# Swapping residues in a minibinder for an acyl-CoA thioester hydrolase

The target was an acyl-CoA thioester hydrolase from Fibrobacteraceae.

Target sequence: MNQEMKYSPIEHTAHIEVRYAETDAMAIVHHSVYAIWFEQARTEIFRNNGVPFDAFEAEGYHSPLLSIESQFMKPCRYGEVVDVHLKLAQVDRLRFAFFYEIRVNGELRTTGKTTHIFTMHDKPCRRAPEAFLKAFFSDAV

Starting binder: MSLLDKMYNIADEIIRKKGGDYNVRMMYDYDKPHEFTFEFDGKLYVIYMDDDGDYVVETYDLN

Backbone model:
């Protein structure tokens, strides 16, 4: 089977002010913080497109994280506003991925990727939920 | 503190001790929850917990 990823045309940018507690003594953001920013961007894109996570969870769906990777190129610092740009693709029948670009005043600082799977009652789904596909991939017809 | 957060902290300490170049790639696979990998300054680092519960750091040169 061809494993080319199918990208959604739906994108999002989260705008996050760096907090003092997220930084070290040199005002540089800890690497562990970026995963929290990635999660915020994911939460926003789902909510803004009519498929908030709590609605999926009420039906028994969960979306566990399978992997996270980041390329840290330049630091983010206290006092900056980071723009977390997010897009997503369906990797295959079961898996999807998010791709992140973090910019400050247009300058790229970090890229990231998270990979996910849908489960129903703690077992991998045979297919992604229809609401997810409709929200992000319906124009592929 | 989560295991992933602890591994981020170990990686940050190594990077800081080597003079603080920020350019680093970090990777974690939840199917291998006891392993964390980062690439920094031409080297691949693998952090993992051994059978005794101790953290081990192995380092490999990248070609």
């Amino acid at each position: 089977m061809n494993q080319e990823m199918k990208y959604s045309p739906i994108e999002h940018t989260a705008h996050i002010e760096v907090r003092y507690a997220e930084t070290d003594a040199m005002a540089i953001v800890h690497h562990s913080v970026y995963a929290i920013w990635f999660e915020q961007a994911r939460t926003e894109i789902f909510r803004n497109n009519g498929v908030p996570f709590d609605a999926f969870e009420a039906e028994g769906y969960h979306s566990p994280l399978l992997s996270i990777e980041s390329q840290f190129m330049k630091p983010c610092r206290y006092g900056e506003v980071v723009d977390v740009h997010l897009k997503l693709a369906q990797v295959d029948r079961l898996r999807f991925a998010f791709f992140y670009e973090i910019r400050v005043n247009g300058e790229l600082r970090t890229t990231g990727k998270t990979t996910h799977i849908f489960t129903m009652h703690d077992k991998p789904c045979r297919r992604a939920p229809e609401a997810f596909l409709k929200a992000f991939f319906s124009d592929a017809v | 503190m989560s295991l992933l957060d602890k591994m981020y902290n170990i990686a940050d300490e190594i990077i800081r001790k080597k003079g603080g170049d920020y350019n680093v790639r970090m990777m974690y696979d939840y199917d291998k929850p006891h392993e964390f990998t980062f690439e920094f300054d031409g080297k691949l680092y693998v952090i993992y917990m051994d059978d005794d519960g101790d953290y081990v750091v192995e380092t490999y040169d990248l070609n």

Every structure here was computed, and every effect on binding is a prediction drawn from those models rather than a measurement.

## Variant 1

With the swaps Arg16 to Asn and Tyr28 to Asn, the binder was predicted to bind worse. Its helical Arg16 had only grazed target Asp24, while Tyr28, on its first strand, lay against target Ile68 and paired with that residue's backbone. The variant could not be placed reliably, so its new contacts were unknown. The starting sequence remained the working design.

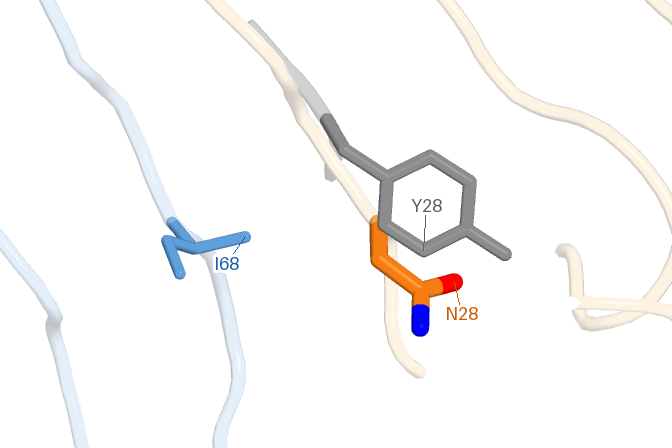
Binder Tyr28 to Asn beside target Ile68, with the old side chain in gray, the new one in orange and the target in blue. In every panel, a dashed line is a polar contact in that particular model; only those that persist from model to model count as bonds in the text.

## Variant 2

Introduced into the binder, Leu4 to Met and Asn23 to Asp were a predicted setback for binding. Leu4 had brushed target Ile68, and the loop residue Asn23 had hydrogen-bonded to target Gln71. Aspartate lacks asparagine's side-chain hydrogen-bond donor, which may have mattered, but no dependable complex emerged to show it. Neither swap was kept.

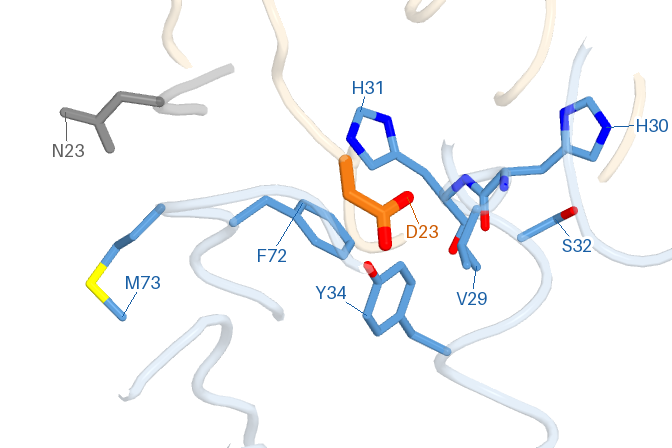
Binder Asn23 to Asp, laid onto the earlier pose, with target His31, Phe72 and Met73.

## Variant 3

When binder Leu4 and Tyr8 were both swapped to Arg, the modelled interaction suffered. These helix residues had faced target Ile68 and Ser32, respectively, with Tyr8 making the closer contact. Long, charged side chains may have suited those uncharged partners poorly, though the variant's placement was uncertain. The working design stayed unchanged.

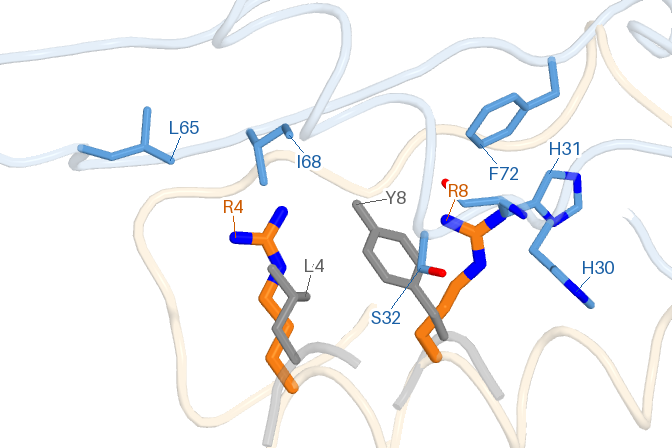
Binder Leu4 to Arg and Tyr8 to Arg, overlaid on the earlier pose, with target His31, Ser32 and Ile68.

## Variant 4

The binder carrying Asn23 to Gly and Asp29 to Arg was expected to associate less readily than the working design. Glycine removed the amide side chain near target Gln71, and arginine reversed a charge at the fringe of target Leu66 and Ser67. With no trustworthy bound structure, neither swap could be singled out, and both were dropped.

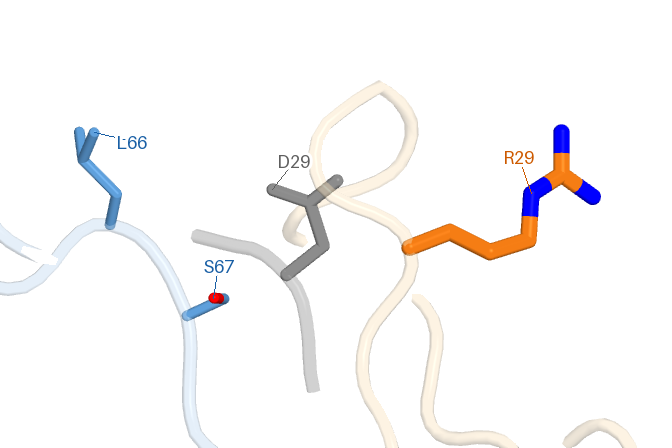
Binder Asp29 to Arg, superimposed on the earlier pose, near target Leu66 and Ser67.

## Variant 5

With Asn23 to Gly and Tyr28 to Trp, the binder was predicted to hold the target less well. The original residues had engaged target Gln71 and Ile68, but the variant found no convincing position. Glycine may have loosened the binder's loop, although this pairing could not separate its effect from tryptophan's. The variant was set aside.

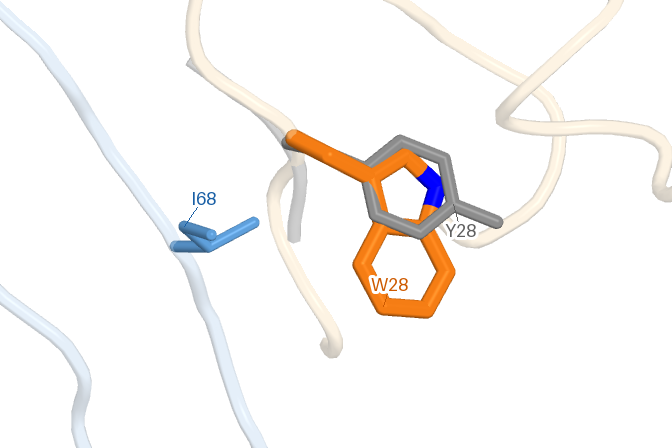
Binder Tyr28 to Trp, laid onto the earlier pose, beside target Ile68.

## Variant 6

In the binder, Tyr8 to Gln and Val24 to Ser set predicted binding back. Tyr8 had rested on target Ser32, and Val24 had paired backbones with target Phe72. Valine favors strand geometry more than serine does, so that pairing may have become harder to maintain, but the modelled complex was too uncertain to tell. Both swaps were discarded.

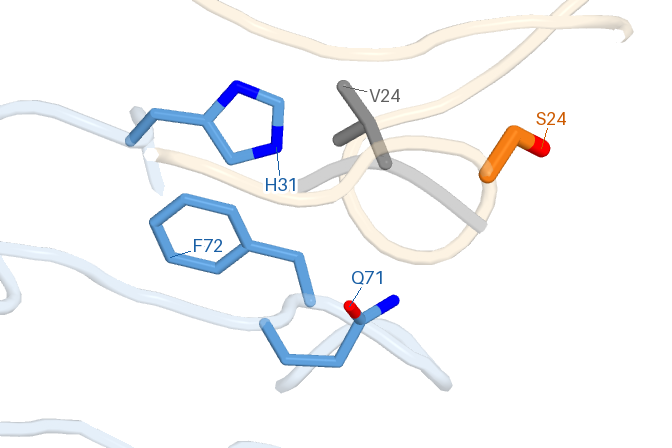
Binder Val24 to Ser, overlaid on the earlier pose, with target His31, Gln71 and Phe72.

## Variant 7

With binder swaps Met27 to Lys and Tyr30 to Ala, the computed interaction benefited. Lysine lay against target Glu69 as methionine had, perhaps adding charge attraction, though no salt bridge appeared. Alanine gave up tyrosine's contacts with target Leu65 and Ser67 but still touched target Leu66 and bonded to its backbone, suggesting that the ring was dispensable. Binder Asp12 also gained a hydrogen bond to the backbone of target His31. This variant became the working design.

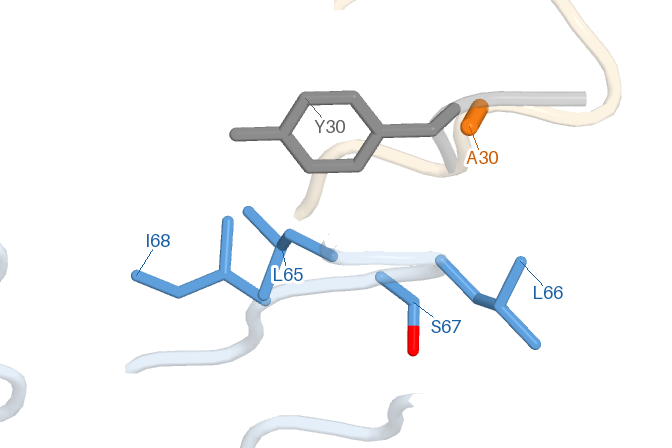
Binder Tyr30 to Ala alongside target Leu65, Leu66, Ser67 and Ile68.

## Variant 8

The Val24 to Ala binder was predicted to associate about as readily as the working design. Alanine lost valine's side-chain contact with target Phe72 but preserved the backbone pairing and added a hydrogen bond from its own backbone to target Gln71. A salt bridge between binder Arg16 and target Asp24 disappeared. The backbone seemed to matter more than side-chain bulk at position 24, and the swap was not adopted.

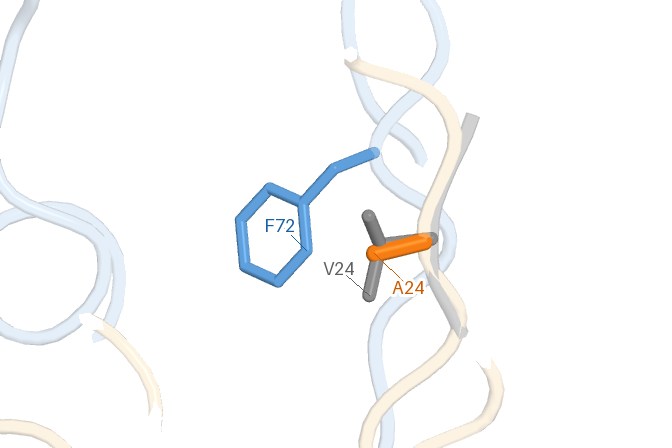
Binder Val24 to Ala next to target Phe72.

## Variant 9

Given Asn23 to Ile and Lys27 to Ala, the binder was expected to bind far worse. Isoleucine offered target Gln71 no polar side chain, and alanine removed the long, positive one that had met target Glu69. Either loss could have contributed, and no reliable placement was found. Both swaps were rejected.

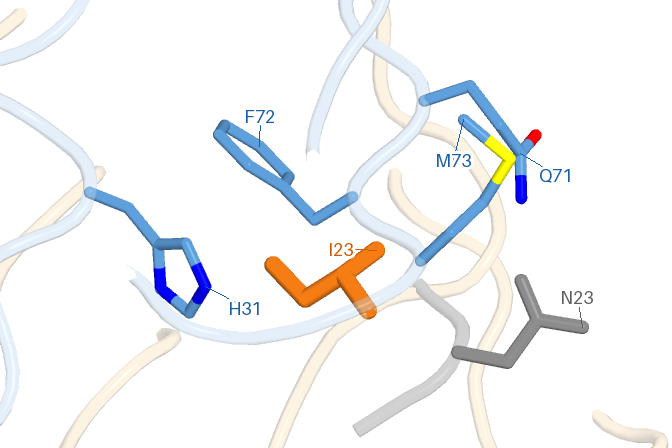
Binder Asn23 to Ile, superimposed on the earlier pose, with target Gln71, Phe72 and Met73.

## Variant 10

Introduced together, binder swaps Tyr8 to Gly and Asp29 to Leu were a large setback for predicted binding. Tyr8 had covered target His31 and Ser32, whereas Asp29 had hardly reached target Leu66 and Ser67. Glycine plausibly removed that cover and destabilized the helix, although the variant's contacts could not be established. The working design was retained.

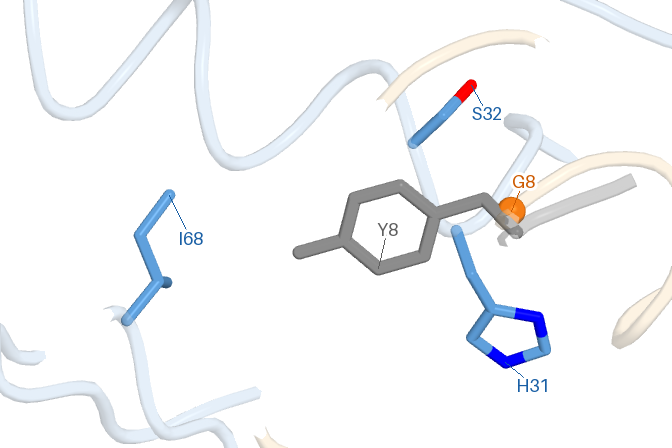
Binder Tyr8 to Gly with target His31, Ser32 and Ile68.

## Variant 11

With binder Tyr8 to Leu and Tyr28 to Trp, the modelled interaction was essentially unaffected. Tryptophan kept tyrosine's contacts with target Ile68 and also reached target Leu65 and Ser67. Leucine met target Ser32 but no longer His31. Elsewhere, binder Asp12 engaged target His30, binder Ile15 met target His31, and binder Arg16 lost its salt bridge. Gains and losses may have cancelled, and the pair was not carried forward.

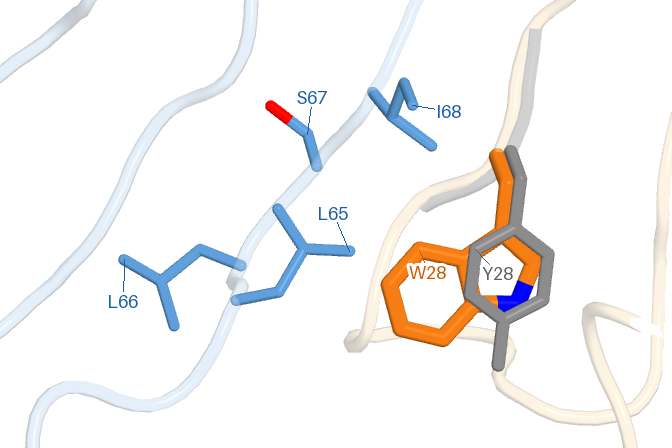
Binder Tyr28 to Trp beside target Leu65, Leu66, Ser67 and Ile68.

## Variant 12

The binder with Tyr28 to Trp alone was predicted to associate more readily than the working design. The larger ring again spread from target Ile68 to Leu65 and Ser67, with backbone pairing intact. It probably buried enough extra surface to outweigh the lost salt bridge between binder Arg16 and target Asp24. In hindsight, this pointed to its partners as the liabilities: Leu8 in variant 11 and, less directly, Gly23 in variant 5. Trp28 joined the working design.

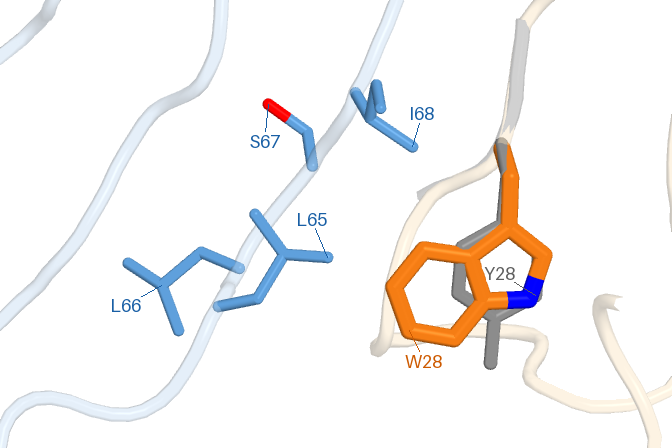
Binder Tyr28 to Trp with the target stretch from Leu65 through Ile68.

## Variant 13

With Tyr8 to Ile and Ala11 to Met, the binder was expected to bind better. Isoleucine preserved contact with target His31 and Ser32, and methionine reached target His31 from a position that had lacked a consistent partner. Binder Asn9 and Asp12 gained hydrogen bonds to target Ser32 and His30, respectively, while binder Met26 shifted from target His31 to Ile68. The two nonpolar side chains may have seated the helix more snugly. Both were kept, their separate contributions unknown.

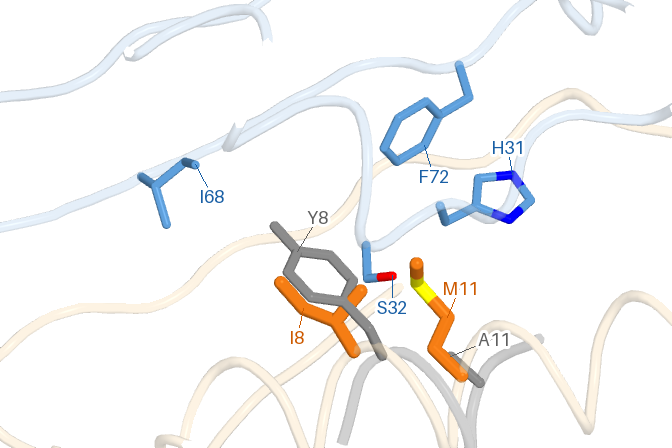
Binder Tyr8 to Ile and Ala11 to Met with target His31, Ser32, Ile68 and Phe72.

## Variant 14

In the binder, Arg16 to Leu and Met26 to Leu were a severe predicted setback. Leu16 merely skimmed target Asp24, with which arginine had regained its salt bridge in the working design. Leu26 held on to target Ser70 and Phe72 but traded nonpolar Ile68 for charged Glu69. Since variant 12 had tolerated losing the bridge, a poorer fit at position 26 was a plausible but unproven cause. Neither swap was retained.

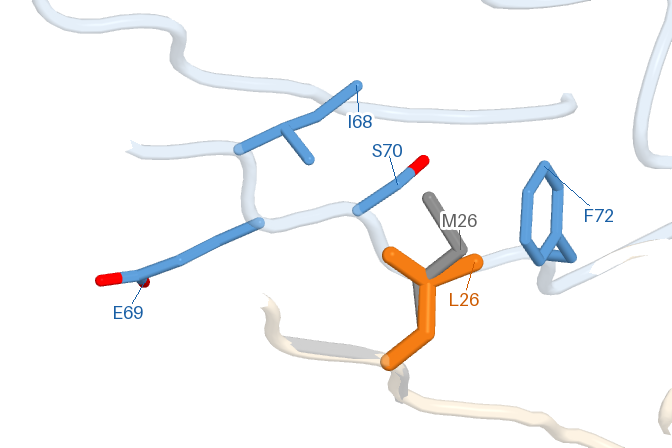
Binder Met26 to Leu among target Ile68, Glu69, Ser70 and Phe72.

## Variant 15

When binder Tyr22 and Trp28 were both swapped to Met, the computed interaction suffered greatly. Tyr22 had leaned on target Pro75, whereas Met22 only brushed target Phe72, Met73 and Lys74. Met28 kept the backbone bond to target Ile68 but none of tryptophan's packing. Binder Asn9, Asp12 and Asn23 lost hydrogen bonds. New links from binder Asn23 to target Phe72 and binder Lys27 to target Glu69 apparently could not make up for these bonds and the aromatic surfaces. The working design stood.

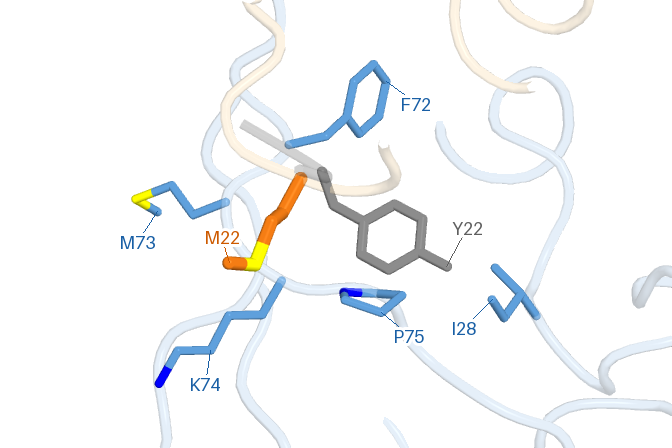
Binder Tyr22 to Met near target Phe72, Met73, Lys74 and Pro75.

## Variant 16

The binder bearing Asp5 to Ser, Asp21 to Pro and Asp29 to Ser was predicted to associate more readily than the working design. The contacts did not explain why. Positions 5 and 21 had no lasting target partner before or after, position 29 still only grazed target Leu66 and Ser67, and binder Asp12 lost its hydrogen bond to target His30. Less negative charge or a stiffer loop might have helped. All three swaps were kept.

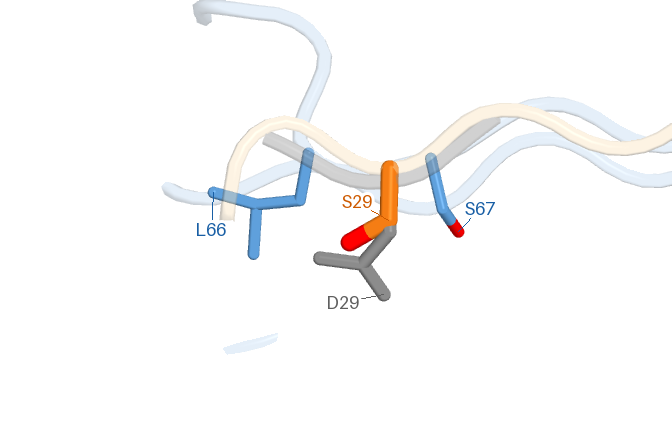
Binder Asp29 to Ser beside target Leu66 and Ser67.

## The final design

Variant 16 was the best overall, with predicted binding far better than that of the starting binder.

Final sequence: MSLLSKMINIMDEIIRKKGGPYNVRMKWSADKPHEFTFEFDGKLYVIYMDDDGDYVVETYDLN

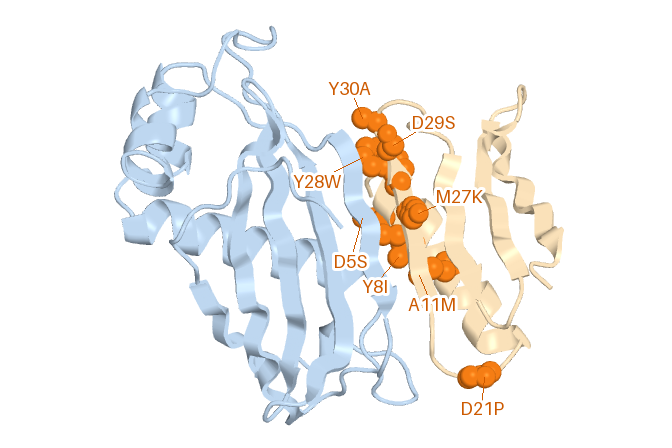
The whole final complex, with the target in pale blue, the binder in pale orange and side chains that differ from the start as orange spheres.

## What this target wants from a binder

The predictions favored a binder strand running along the target's own, with the backbones of binder positions 24, 26, 28 and 30 bonded to target Phe72, Ser70, Ile68 and Leu66. Alanine sufficed at 24 and 30. Position 28 preferred a broad aromatic ring, and tryptophan there was the only gain isolated to one swap. The best models also had a flexible, nonpolar methionine at 26 and positive side chains at 25 and 27, facing target Glu69.

On the binder's helix, the favored arrangement placed nonpolar Ile8 and Met11 against target His31, with polar Asn9 and Asp12 hydrogen-bonding to target Ser32 and His31. In the binder's loop, aromatic Tyr22 reached target His31 and Phe72 through Pro75, while Asn23 hydrogen-bonded to target Gln71.

The predictions argued against replacing binder Asn23, removing the rings at 22 and 28, putting glycine, glutamine or arginine at 8, or placing leucine at both 16 and 26. Each of those warnings came from combined swaps, so the blame on any single position remained an inference.